The target is the regulatory protein MarR from Gemmatimonadaceae, possibly a single domain of it, with the sequence: MTSRLQVELKQTKPFPSRASEATLGLLRTAAIIEHAQQEALRPFGITGTQYNVLRILRGAGDAGLCGREVGERMITRVPDIPRLLERMEEAGLINRTRDSDDRRHVIARITAAGLRVIDDVAPVLDALERRFFGDVAPELVDGLIDALDEVRAR

The starting design is a minibinder of 94 residues: SPPLHDDEVIRAMAKVLEKRAREYAAEHGLEVPPEVLKGLEILKQPLPKEEYEKVRALADELIEKVKGKDPELLKIYQGLRFIAQARIDLAESQ

Folding the sequences together gives this model.
């Protein structure tokens, strides 16, 4: 019996294991969703990575976060967090200030303009989430969440 | 292959772009051109593909008028073109 993923990838041989199929399915699904998100945001001049930073800093509130703390909270690894934050500051989405107690710590905080970006694009991303998951049975979504939690724990 | 975005996503994009166009106009003491508002209303609903092609043509004209002159307004008109193309792609997939 040929799996749907096997057909989609035009593979003539079955996957060597269920774990192999799950791995490739996860990677392909993440790539599809990430691409759709980036293209939905493109007319508004913000990347999915920049949006992730804005959400992180909104959660931190007035206290803000240093670059290391932002990096730890990112969904994906970003090689040059200082450069990313510099570009976002240049765009007016965040402010960075030196910590008065430790001049080596640069603290990033979201601006009012950054908050408006989140509020503006959230409905677009909500609609995209419904496109991908709105017709998936709730118990399958729950099972997916549980499985992904287990995979990340390893 | 299925289109990248469905009707709901495209409607949401058009609403965000309208908000940005209105904010730009307000910040500059202007009104949003009526043809731009009409184009955005077209993009918010399922209509014949030809209507979206008219919005794409309008966006192309507006892009040429502001290219090299106003980068913020250029981005708004490029957004209009992008969303019109997403509607065309969706219509062609059905």
């Amino acid at each position: 019996m040929t799996s749907r993923l096997q057909v989609e990838l035009k593979q003539t041989k079955p996957f060597p294991s269920r774990a192999s199929e799950a791995t490739l399915g996860l990677l392909r699904t993440a790539a599809i969703i990430e691409h759709a998100q980036q293209e939905a945001l493109r007319p508004f001049g913000i990347t999915g990575t920049q949006y992730n930073v804005l959400r992180i800093l909104r959660g931190a509130g007035d206290a803000g976060l240093c670059g290391r703390e932002v990096g730890e909270r990112m969904i994906t690894r970003v090689p040059d967090i200082p450069r990313l934050l510099e570009r976002m500051e240049e765009a007016g989405l965040i402010n960075r200030t030196r910590d008065s107690d430790d001049r080596r710590h640069v603290i990033a905080r979201i601006t009012a303009a950054g908050l408006r970006v989140i509020d503006d694009v959230a409905p677009v991303l909500d609609a995209l989430e419904r496109r991908f998951f709105g017709d998936v049975a709730p118990e399958l979504v729950d099972g997916l969440i549980d499985a992904l939690d287990e995979v990340r724990a390893r | 292959s299925p289109p990248l975005h469905d009707d709901e996503v495209i409607r949401a994009m058009a609403k965000v772009l309208e908000k940005r166009a209105r904010e730009y106009a307000a910040e500059h003491g202007l009104e949003v051109p009526p043809e731009v508002l009409k184009g955005l209303e077209i993009l918010k609903q399922p209509l014949p593909k030809e209507e979206y092609e008219k919005v794409r043509a309008l966006a192309d004209e507006l892009i040429e008028k502001v290219k090299g002159k106003d980068p913020e307004l250029l981005k708004i008109y490029q957004g209009l073109r992008f969303i019109a193309q997403a509607r065309i792609d969706l219509a062609e997939s059905q």

The site on the target has two sides. One runs along a helix through H35, A36, E39, A40 and R42 into a loop carrying P43 and F44. The other is helical and includes D120, P123, V124, A127, L128, R130 and R131. The binder covers the site with its N-terminal loop and helix 1, while its helix 4 rests near the target's P43. All structures and changes in binding described here are computed, and none has been checked by experiment.

## Step 1: V16I

The binder's V16, in helix 1, lies against the target's F44 and D120. Lengthening it to isoleucine is predicted to destabilize the complex greatly. I16 keeps both neighbours and also reaches the target's V124, so the loss probably reflects crowding in a space that valine already fills.

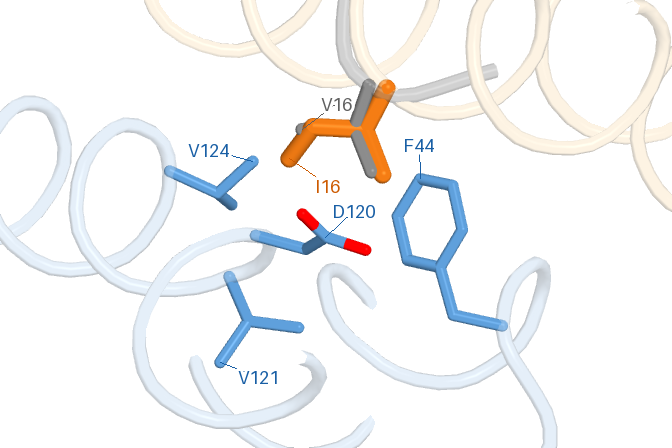
V16I beside the target's F44, D120, V121 and V124, with the old side chain gray, the new one orange and target residues blue. Only one of the repeated predictions is pictured each time, with dashes for its possible hydrogen bonds; the text counts only contacts that most of the models share.

## Step 2: A12M

One helical turn earlier, the binder's A12 touches the target's V124. The methionine variant comes out behind the starting design in the prediction. M12 extends to the target's P123 as well, but a long, flexible side chain may hinder the close approach that alanine allows.

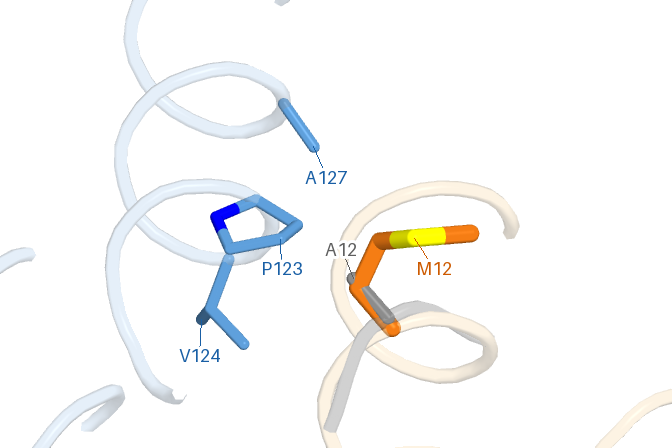
A12M with the target's P123, V124 and A127.

## Step 3: D6E/V16Y/L17I

The binder's loop residue D6 touches the target's R131, V16 contacts F44 and D120, and L17 also leans on F44. Replacing all three is predicted to be highly damaging. E6 and Y16 keep the same partners, but I17 shifts to the target's P43, and the binder's M13 loses F44. Tyrosine may be too bulky here, although the three effects cannot be separated.

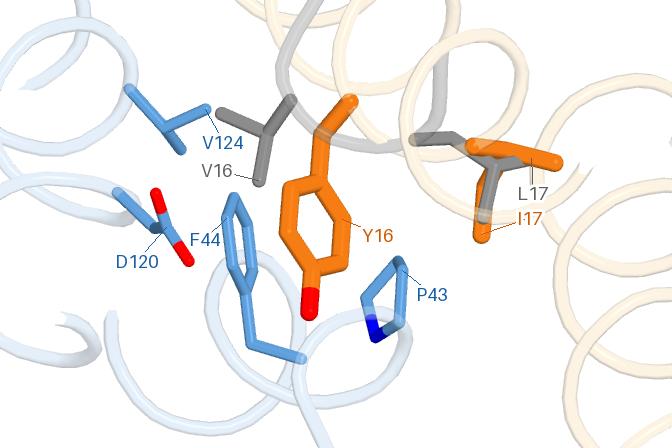
V16Y and L17I near the target's P43, F44, D120 and V124.

## Step 4: H5N/V9E/L17A

The binder's H5 rests on the target's A36, E39 and A40, V9 on A127 and L128, and L17 on F44. The triple variant falls far behind in the prediction, and no reliable bound arrangement emerges. Placing a charge against nonpolar residues at position 9 is a plausible cause, as is the loss of side-chain surface at 5 and 17.

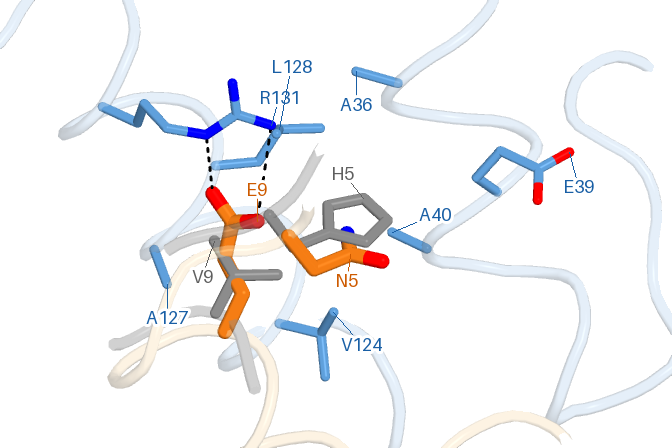
V9E and H5N with the target's A36, E39, A40, V124, A127, L128 and R131.

## Step 5: L4M/M13E/K19I

The binder's L4 contacts the target's H35, A36 and E39 and hydrogen-bonds to R131 through its backbone. M13 sits among A40, F44 and V124, and K19 forms a salt bridge with D120. Together the substitutions are predicted to destabilize the complex severely, leaving its geometry uncertain. A carboxylate in the hydrophobic centre and a lost salt bridge could each contribute.

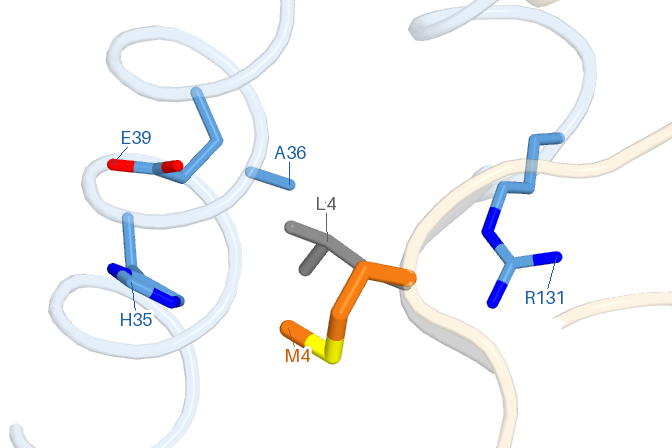
L4M near the target's H35, A36, E39 and R131, with the variant superimposed on the earlier design's pose.

## Step 6: P3E/V16T/G79A

The binder's P3 makes a backbone hydrogen bond to the target's R131, V16 contacts F44 and D120, and G79, in helix 4, only grazes P43. This combination is predicted to be advantageous and becomes the best design so far, with all three substitutions carried forward.

E3 keeps the bond to R131 and adds contact with the target's I32 and A36. T16 retains valine's size and neighbours, while its hydroxyl allows a hydrogen bond to the backbone of D120. A79 sets a methyl group against P43, and alanine generally suits a helix better than glycine. Any of these may explain the gain. The loop also rearranges, with the binder's L4 leaving the target's H35 and A36 for A40.

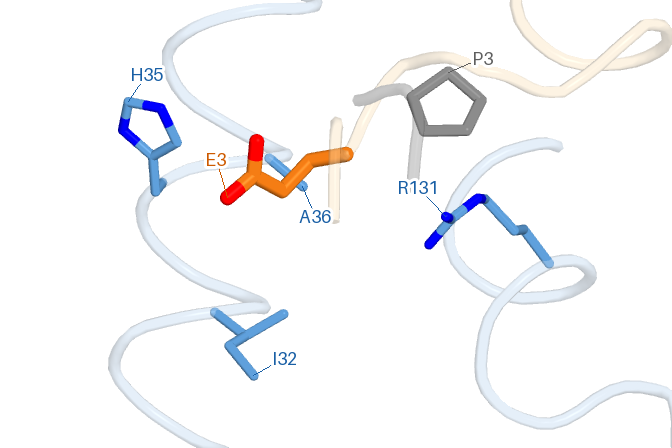
P3E with the target's I32, H35, A36 and R131, the old binder superimposed on the new pose.

## Step 7: E3D/E8F/R20Q

The binder's E3 touches the target's I32, A36 and R131, and E8 lies on A127 and forms a salt bridge with R130. R20 pairs with D120, rests on F44 and hydrogen-bonds to the F44 backbone. The variant comes out far behind the best design so far in the prediction. D3 has no lasting contact, F8 merely leans on R130, and Q20 keeps only a hydrogen bond to D120. Losing both salt bridges is a likely part of the cost.

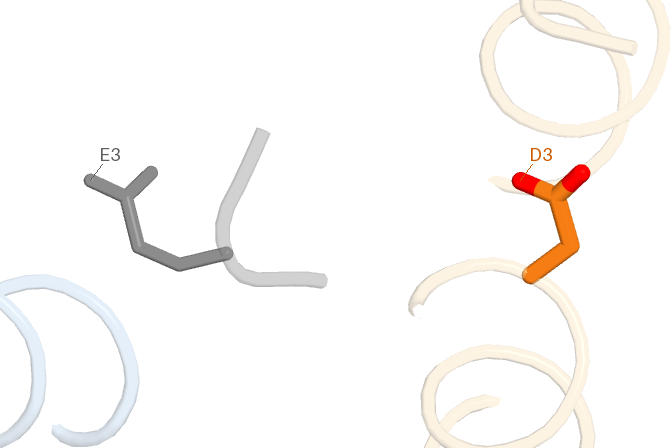
E3D, with the old binder superimposed on the new pose and no target residue near enough to draw.

## Step 8: E8K

This step reverses the charge of the binder's E8, which touches the target's A127 and pairs with R130. The change is predicted to be very damaging. K8 scarcely reaches A127, and the salt bridge is gone. Because the substitution is made alone, it suggests that an acidic partner for R130 matters, though repulsion between lysine and arginine may add to the penalty.

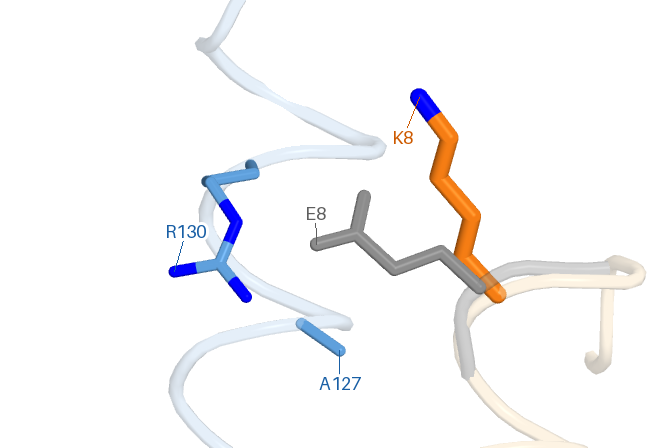
E8K with the target's A127 and R130.

## Step 9: L4M

In the best design so far, the binder's L4 lies against the target's E39 and A40. Methionine here is predicted to destabilize the complex. M4 gives up both contacts and makes a backbone hydrogen bond to R131, while the binder's E3 loses its own bond to that residue. Branched leucine may seat the loop better than a flexible, linear side chain.

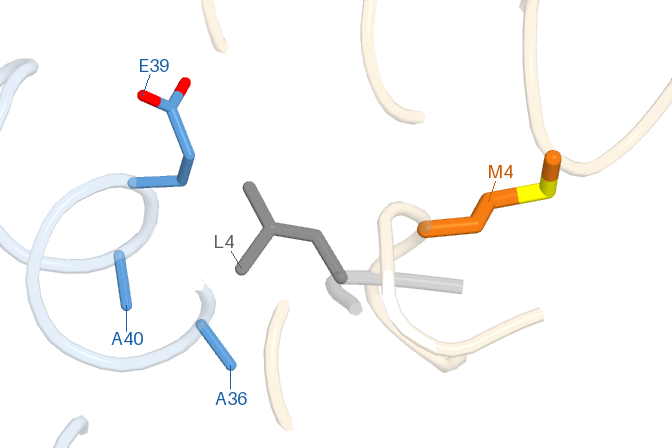
L4M with the target's A36, E39 and A40.

## Step 10: D6E

The binder's D6, which touches the target's R131, is lengthened by one methylene group. The variant comes out behind in the prediction. E6 forms a salt bridge with R131, but the binder's P2 and E3 lose their backbone hydrogen bonds to the same arginine. The new pairing seems to cost more in loop contacts than it returns.

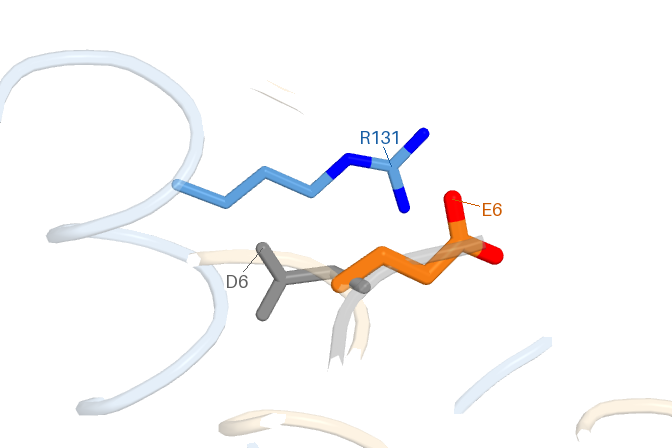
D6E with the target's R131.

## Step 11: A12Y

The binder's A12, in contact with the target's V124, is replaced by tyrosine. This is predicted to be damaging. Y12 spreads over P123, V124 and A127, while the binder's P2 and E3 again lose their bonds to R131. Both methionine and tyrosine add contacts without benefit, which suggests that this position needs to stay small.

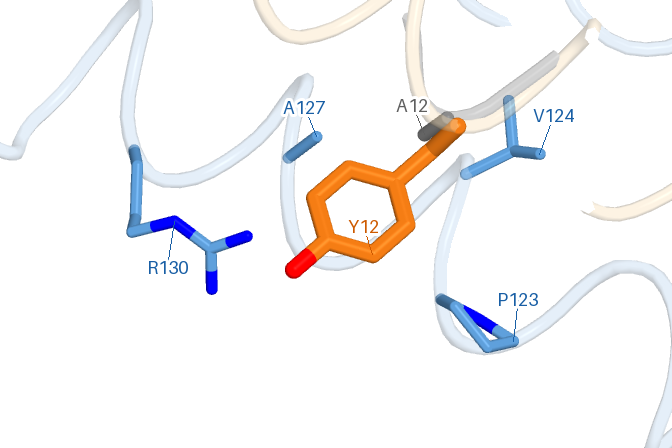
A12Y with the target's P123, V124, A127 and R130.

## Step 12: A79T

The binder's A79 rests on the target's P43. With threonine in its place, the complex is predicted to be less stable. T79 keeps that contact, hydrogen-bonds to the P43 backbone and reaches F44, so the contacts do not explain the loss. Threonine's poorer suitability for a helix is one possibility.

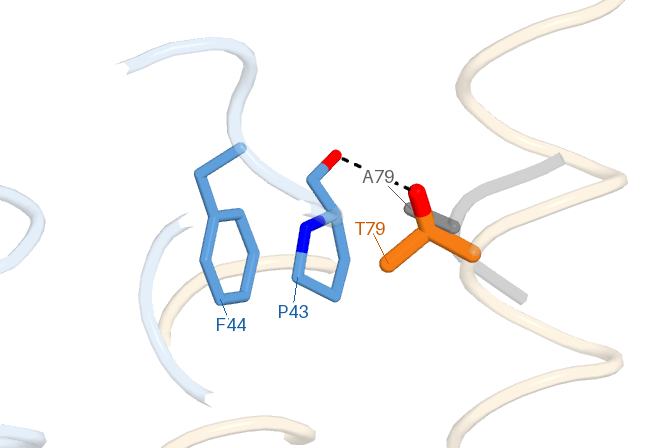
A79T with the target's P43 and F44.

## Step 13: H5F

In the best design so far, the binder's H5 only brushes the target's R131. Phenylalanine is predicted to stabilize the complex, and H5F is carried forward. F5 settles against the target's E39, A40 and L128, bridging the two sides of the site, and the binder's L4 regains A36 and its backbone bond to R131. A nonpolar ring probably suits the surface formed by A40 and L128 better than polar histidine does.

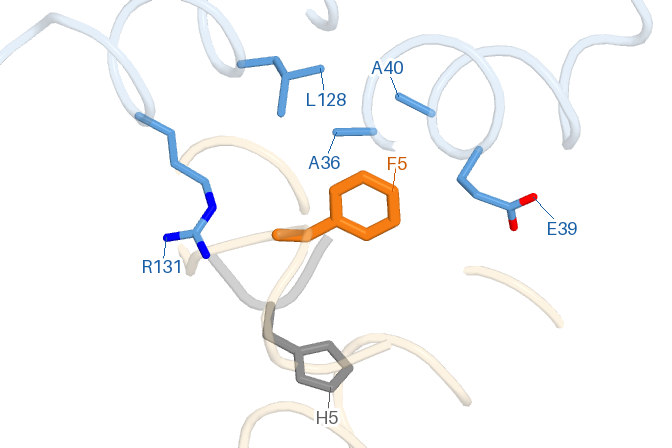
H5F with the target's A36, E39, A40, L128 and R131.

## Step 14: F5Y

A hydroxyl is added to the binder's F5, which contacts the target's E39, A40 and L128. The prediction places the tyrosine variant behind the phenylalanine design. Y5 hydrogen-bonds to the backbone of A36 and A40 and retains L128, but loses E39. These bonds may not repay the cost of stripping water from the hydroxyl and repositioning the ring.

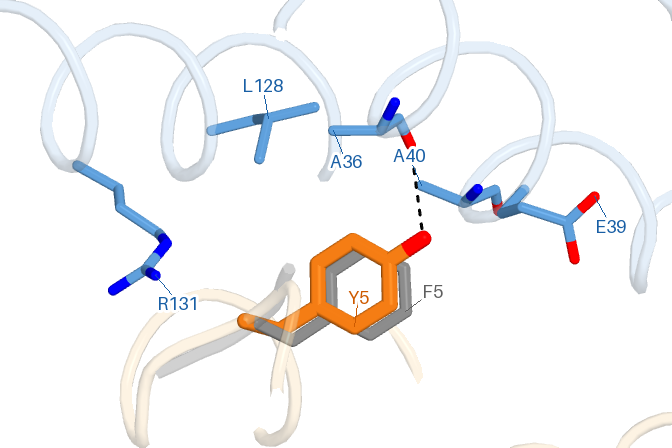
F5Y with the target's A36, E39, A40, L128 and R131.

## Step 15: P71E

The binder's P71, in helix 4, has no persistent contact with the target. Glutamate is predicted to be tolerated, leaving binding about the same, and is not retained. E71 likewise makes no lasting contact, which fits a position outside the interface.

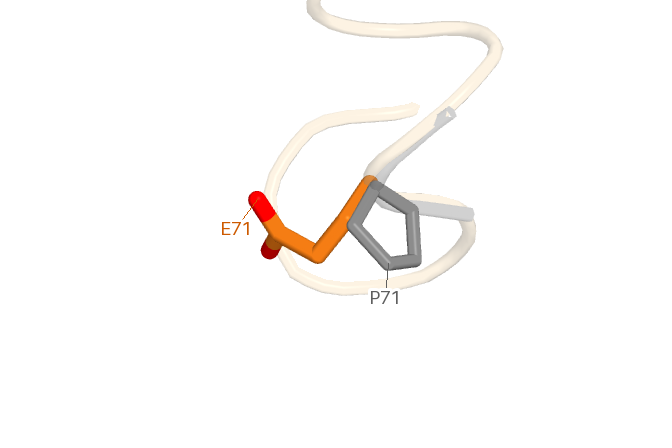
P71E, with no target residue near enough to draw.

## What the predictions favor

The best design overall is that of step 13, carrying P3E/H5F/V16T/G79A. It comes out far ahead of the start in the prediction, with a confidently modelled interface. Its sequence is: SPELFDDEVIRAMAKTLEKRAREYAAEHGLEVPPEVLKGLEILKQPLPKEEYEKVRALADELIEKVKGKDPELLKIYQALRFIAQARIDLAESQ

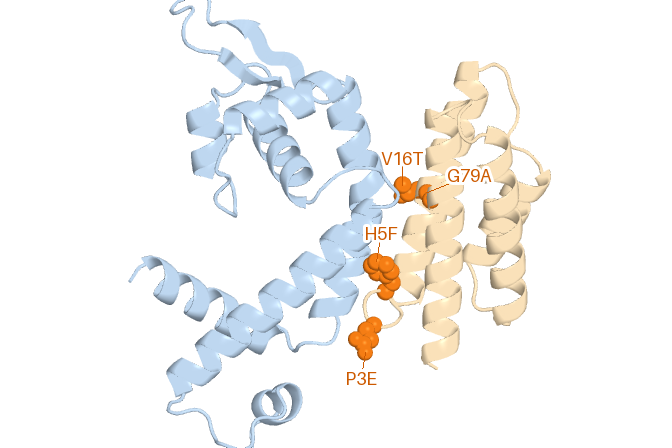
The final complex, with the target pale blue, the binder pale orange and side chains that differ from the start as orange spheres.

The predictions favor a closely fitted nonpolar centre. The binder's F5 and V9 cover the target's A40, A127 and L128, and A12 and M13 meet V124, with M13 also on F44. Position 16 suits a compact residue, with threonine able to bond to the D120 backbone. Leucine is preferred over methionine at 4, and alanine over threonine at 79, which joins the binder's F82 on the target's P43.

Around this centre, the favored design complements the target's charges, with E8 facing R130 and with K19 and R20 facing D120. Of these, only position 8 is tested alone. The target's R131 is held by backbone hydrogen bonds from the binder's loop, with the short D6 alongside.

The predictions argue against larger side chains at 12 and 16, a positive charge at 8 and a hydroxyl on the ring at 5. Less directly, they discourage acidic residues at 9 and 13. Added contacts or hydrogen bonds often accompany weaker predicted binding here, so a substitution is best judged by how well it fits the interface already in place.